Side-chain recognition between a minibinder and an Hsp90 activator homologue

The target was an Activator of Hsp90 ATPase homologue 1/2-like C-terminal domain-containing protein from Bacteroidota.

Target sequence: MRKNTAIVWEAITNNELFKNWYFEIPDFELVLGATFHFYEPGAKRQFLHVCTILEIIPFKRFSHTWTHPDYSKGTTKVTWLLTEKDEFTTVTLQHSGIENLSDGGPDFAPENYQLGWDKILFNLHKFIEQ

Starting binder sequence: MDVEEILKELPDEDFNFILEVHTFPSSDNSTIIRKRKYTYEGGKLYVVEEIEYDSKGKLISRKEEVKEIEIPQ

Computed backbone of the complex, before any changes:
């Protein structure tokens, strides 16, 4: 039971695994107050993401900011939660404060983030289930 | 897991959405991936989308219905 949660926790916190399902984030470290950054995949490199770790509960939950300082002064927050029941791990993602990016224009609408996270979480599932 | 149990373990704050990915066996021993979207509006929690895929990523079902979730106090 903890093995399934530990496997999922490794996938979402070990940046060497991110290329398999997520973004490539070479400077990611799961350390309170650490900052990491990356661009969206592809050649455009249009949207710099800057994220700071806010909270860590090992094998359970972590949260970080999600910002685009080239476009907006606002800050959003992402929380990752793992819950285990009956030998299965449920991955839950909460995104809050997206309206704080509204000064960056329509590219940062909440619907765009929801669609993006849907795809990412499906890719995580596929990676774990291999 | 019940939505109430999920909310207890998340930060107590307003949010745009919560996405949940749950994996379970189906009645024919195949694997189903269920995704749910929750939104929070006016102090109330709603489930607004439920999508199920098979293990190959093929869509099985999609339900788009706004339904209030009661949270006991």

All structures and binding outcomes described here were computed, not measured.

Relative to the starting design, the first incumbent, I18→K greatly weakened the predicted association. I18, in the binder's first strand, had rested against target Q94, whereas the lysine mutant could not be placed reliably on the target. A flexible, charged side chain was probably a poor substitute for a branched one suited to a strand.

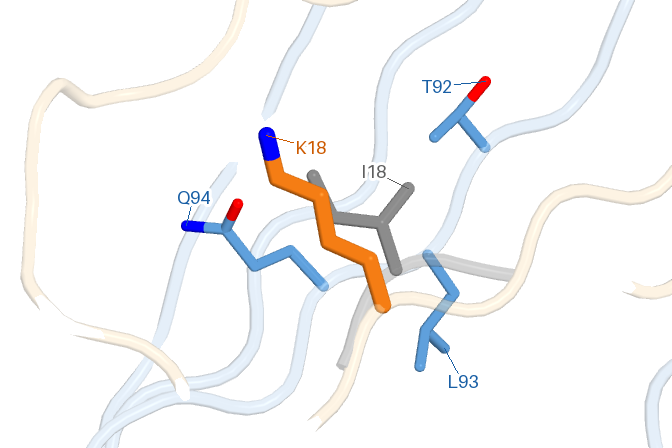
I18→K beside target T92, L93 and Q94, with the old side chain gray, the new one orange and the target blue. Here and below, any dashes link polar atoms that lie close in one sampled model; the discussion ignores those that don't recur across predictions.

E20→N made for a better predicted binder and became the incumbent. In the same strand, E20 had touched target T90, while asparagine touched both T90 and T92. Binder I6, P11 and V21 also found new contacts, though E13 lost a hydrogen bond to target Q94. A shorter, neutral side chain may have fitted the two threonines more comfortably.

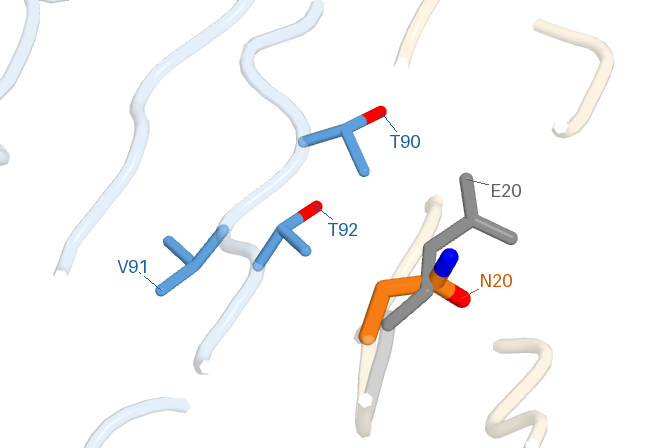
E20→N with target T90, V91 and T92.

Together, T23→S and K37→V appeared to boost predicted binding, and both were carried forward. In the incumbent's first strand, T23 had lain against target M1 and F88 and hydrogen-bonded to the M1 backbone. Serine gave up the packing but bonded to the backbones of both M1 and R2. In the second strand, valine kept the lysine's contact with target Q114 without its hydrogen bond. Neither mutation was tried alone, so the credit could not be divided.

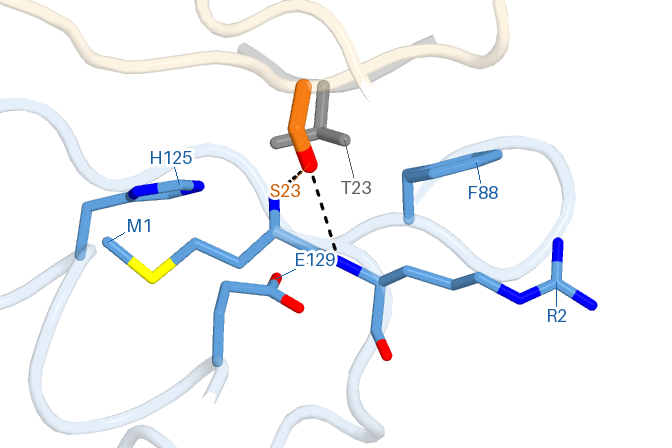
T23→S with target M1, R2, F88, H125 and E129.

For F17→Y, the computed result was a large loss against the incumbent. F17, in the first strand, had paired its backbone with target H95 and set its ring in a pocket formed by H95, I98, Y113, Q114 and W117. Tyrosine lay instead against Q94 and S96. The pocket presumably had little room for an added hydroxyl.

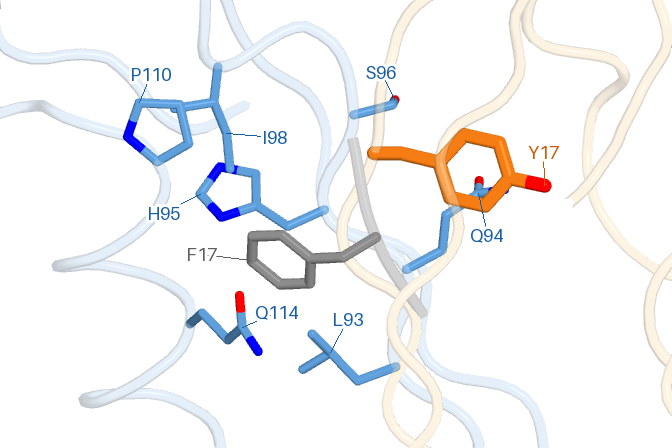
F17→Y with target Q94, H95, S96, I98 and Q114.

P11→H sharply weakened the modelled association. P11, in the loop after the binder's helix, had leaned on target R61 and T79, but histidine made no lasting contact. The binder shifted, and although D12 gained a salt bridge to target K77, E13 lost its own. The rigid proline may have held this loop in place.

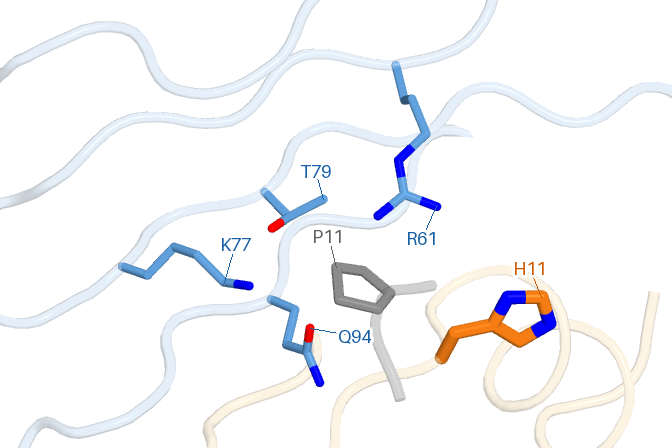
P11→H with target R61, K77, T79 and Q94.

N16→K gave a much worse predicted binder. At the end of that loop, N16 had paired with the backbone of target H95 and hydrogen-bonded to E99 and the backbones of G97 and I98. Lysine merely touched E99, and the binder slid so that I18 replaced F17 as the backbone partner of H95. The long side chain evidently could not reproduce the amide's short-range bonds.

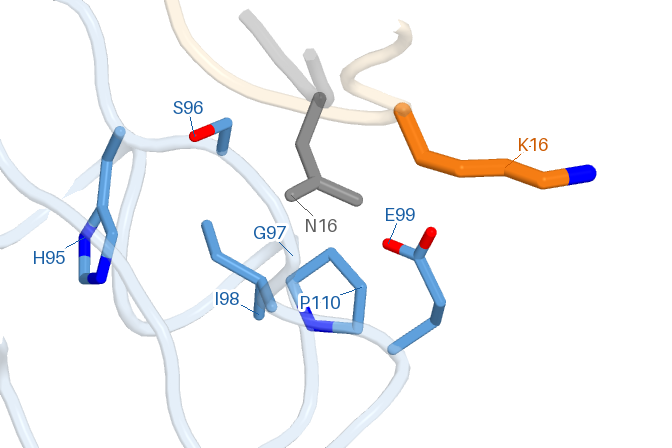
N16→K with target H95, G97, I98 and E99.

F17→R appeared to compromise binding severely in the predictions. No dependable arrangement of the complex emerged. Arginine offered a charge where the phenyl ring had nestled among target I98, Y113 and W117, probably a costly exchange in so nonpolar a setting.

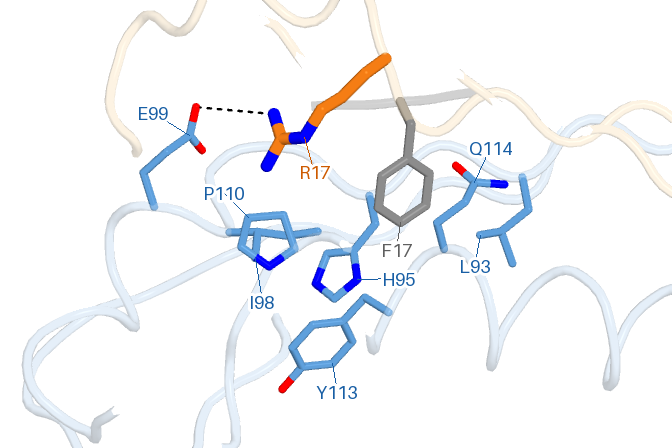
F17→R with target H95, I98, Y113 and Q114.

With F15→E, the computed result was a gain, and this mutant became the incumbent. The loop residue F15 had lain on target Q94 and S96, whereas glutamate touched G97 and hydrogen-bonded to N100, a polar setting that plausibly suited it.

The binder also moved, and its first strand now paired with the target one residue out of its former register. I18 took over the backbone pairing with target H95 and most of the pocket, while F17 moved onto Q94 and S96. N20 paired with target L93, H22 with V91 and N16 with G97. A similar slide of I18 had accompanied the loss with N16→K, so movement alone did not account for the gain.

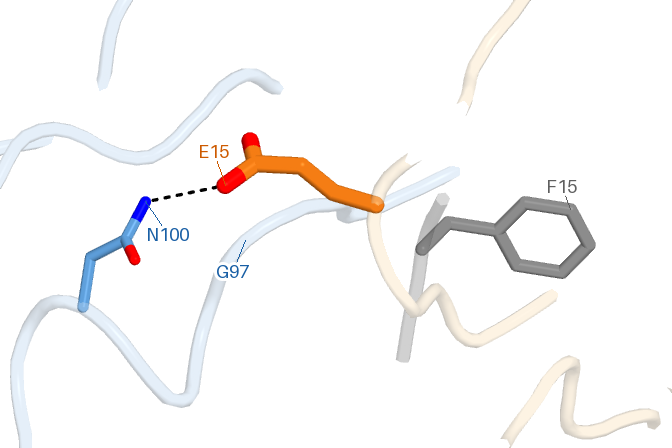
F15→E with target G97 and N100.

Relative to this incumbent, H22→Y greatly weakened the predicted association. Tyrosine kept the strand's backbone pairing with target V91 and added contacts with the helical residues L121, F122 and H125, while binder S26 lost a hydrogen bond to target T89. The larger ring may have crowded the interface, but the contacts did not explain so large a loss.

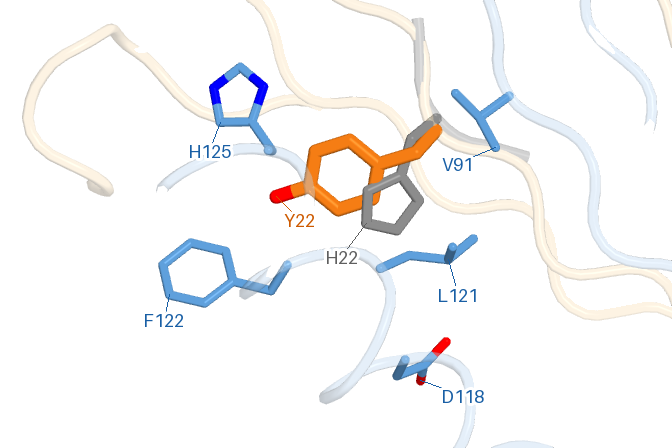
H22→Y with target V91, L121, F122 and H125.

N16→R made for a far poorer predicted binder. Asparagine had paired with the backbone of target G97 and hydrogen-bonded to E99, but arginine only grazed E99. As with lysine, a positive charge near the glutamate did not compensate, suggesting that compact hydrogen-bonding geometry mattered more here.

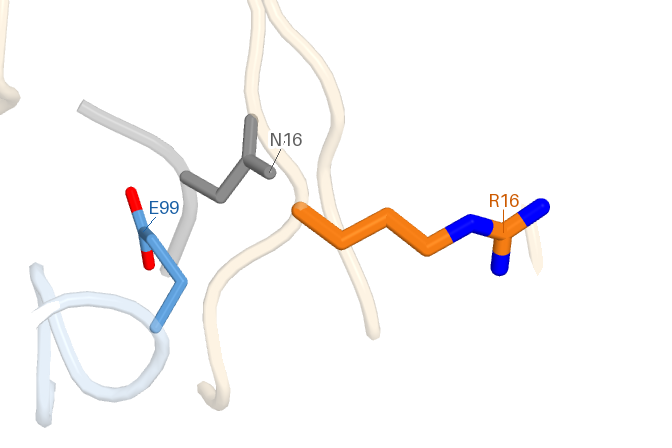
N16→R with target E99.

F17→L appeared to impair predicted binding heavily. F17 now lay across target Q94 and S96, and with leucine no credible complex was found. Hydrophobicity alone was apparently insufficient. Given the tyrosine and arginine results in the earlier register, the flat, unsubstituted ring seemed important in both arrangements.

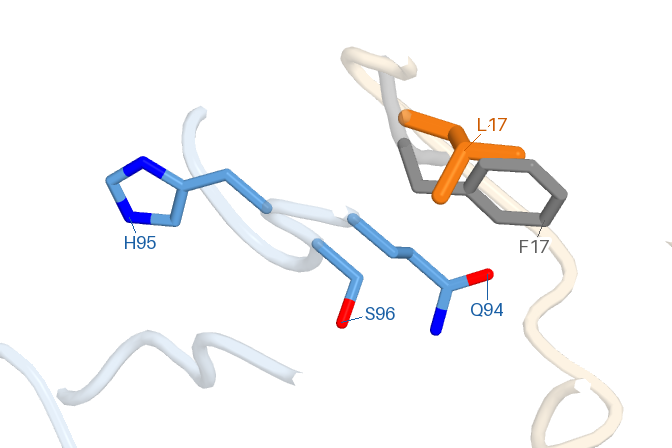
F17→L with target Q94, H95 and S96.

For G57→T, the computed outcome was a large loss. G57 sat in a binder loop with no persistent target contact, yet the mutant had no reliable placement. Glycine permits backbone angles that threonine resists, so the mutation may have disturbed the binder's own fold.

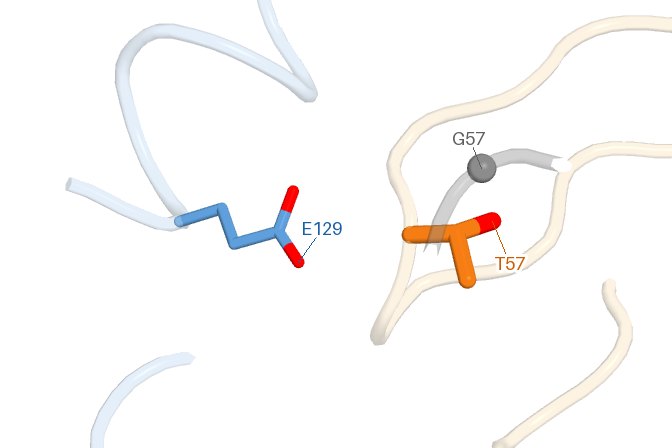
G57→T with target E129.

E15→P weakened the modelled association. The glutamate's contact with target G97 and hydrogen bond to N100 gave way to a glancing touch on E99. Like the original phenylalanine, proline had no side-chain group able to form that bond, which may explain why glutamate fared best.

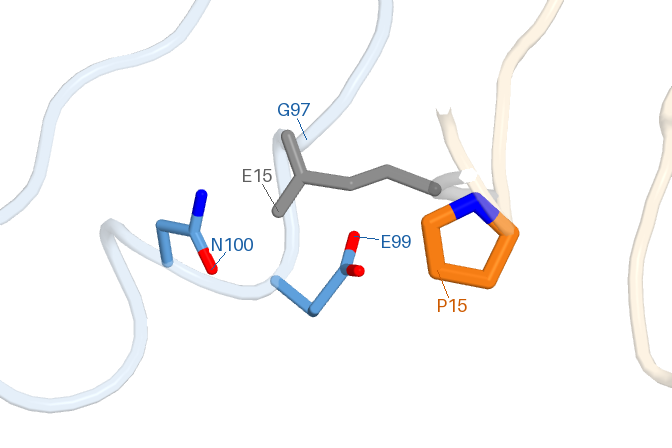
E15→P with target G97, E99 and N100.

D28→L left predicted binding about the same and was not retained. Neither side chain at this loop position engaged the target consistently. Nearby, binder S26 traded a hydrogen bond to target T89 for one to the F88 backbone, apparently at little net cost.

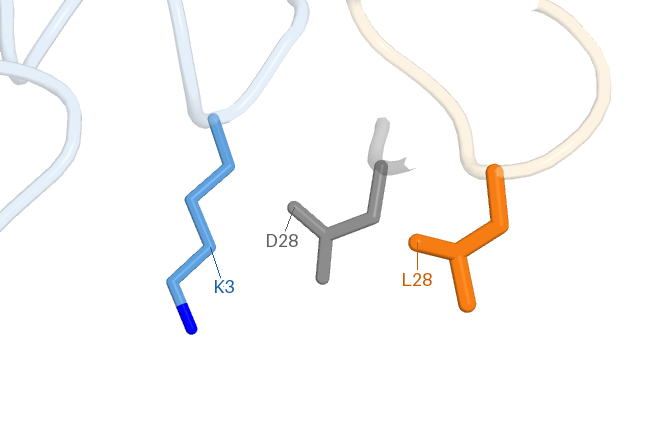
D28→L with target K3.

F24→N appeared to compromise predicted binding severely. Near the end of the first strand, F24 had paired its backbone with target T89 and packed among K3, V8, T89, V91 and H125. With asparagine, the binder's position became uncertain. A small polar amide probably could not fill this second, partly hydrophobic pocket.

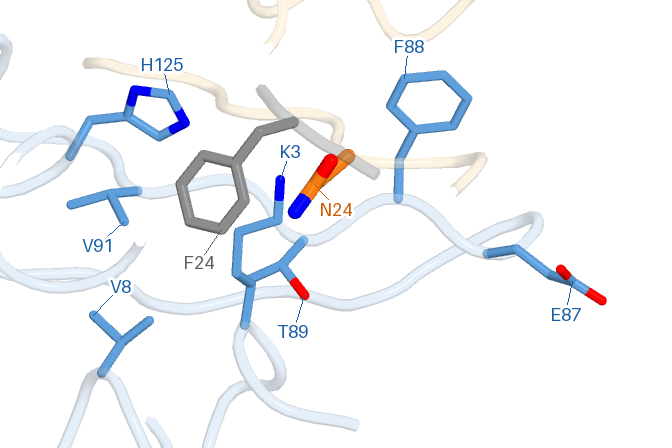
F24→N with target K3, V8, T89, V91 and H125.

With E13→N, the computed result was rough parity, and the incumbent stayed. E13, in the loop before the first strand, had formed a salt bridge with target K77 and touched S96, while asparagine only brushed Q94 and S96. The salt bridge seemed dispensable, as surface ion pairs often are.

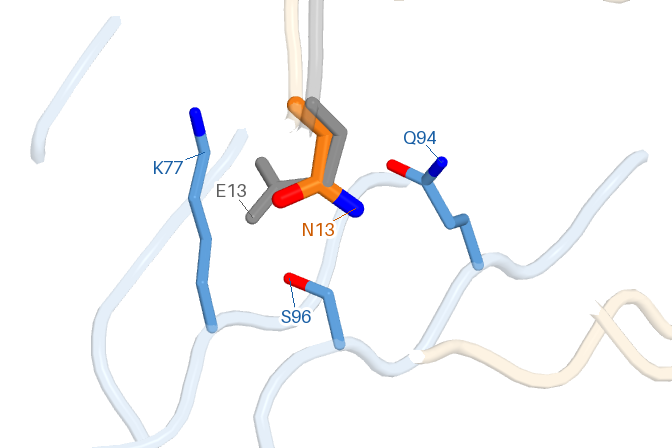
E13→N with target K77, Q94 and S96.

E9→P greatly weakened the predicted association. At the end of the binder's helix, E9 had made a salt bridge to target K60, a backbone hydrogen bond to R61 and a contact with L81. The mutant could not be positioned with confidence. Proline removed the charge and could also have distorted the helix, and these effects were not separable.

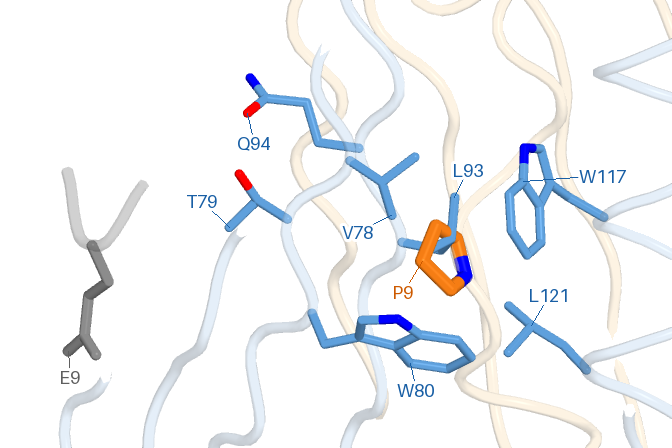
E9→P with target T79, W80, L93 and Q94.

S26→L combined with I32→A made for a much worse predicted binder, with no trustworthy bound arrangement. S26, just beyond the first strand, had formed a network of hydrogen bonds with target E87 and T89, which leucine could not fully reproduce. I32, in the second strand, had no regular target contact but may have supported the fold. Either mutation, or both, could have been responsible.

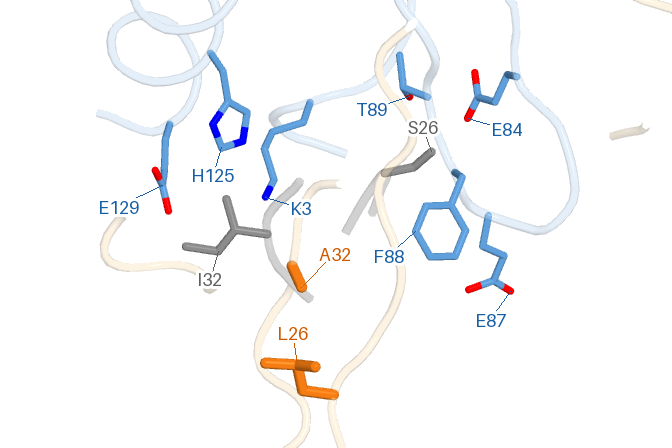
S26→L and I32→A with target E87, F88 and T89.

The best design overall was the incumbent established by F15→E, which also carried E20→N, T23→S and K37→V. It was predicted to bind far better than the starting design, through a confidently modelled interface.

Final binder sequence: MDVEEILKELPDEDENFILNVHSFPSSDNSTIIRKRVYTYEGGKLYVVEEIEYDSKGKLISRKEEVKEIEIPQ

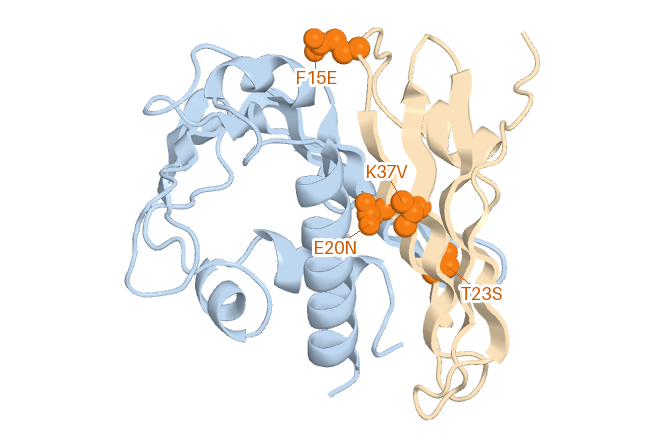
The final complex, with the target pale blue, the binder pale orange and the side chains that differ from the start as orange spheres.

The predictions favored a binder that laid a strand along target T89 to H95, pairing through binder I18, N20, H22 and F24, with nonpolar anchors at both ends. At one end, I18 occupied the pocket by target I98 and Y113, and F17 covered Q94 and S96. At the other, F24 packed by target V8, V91 and H125. Compact polar residues were favored around these anchors, with binder E15 reaching target N100, N16 bonding to G97 and E99, and S26 meeting E87 and T89, although S26 was never mutated alone. Binder E9 and P11 held a flanking patch around target K60 and R61.

The predictions disfavored every replacement tried for binder F17, long basic side chains at 16 and 18, tyrosine at 22, asparagine at 24, and proline at 9 or 15. They also favored keeping P11 and G57, probably for backbone shape. Binder positions 13 and 28 tolerated the mutations tried, and neither a lost salt bridge nor an added contact was by itself a dependable guide to predicted binding.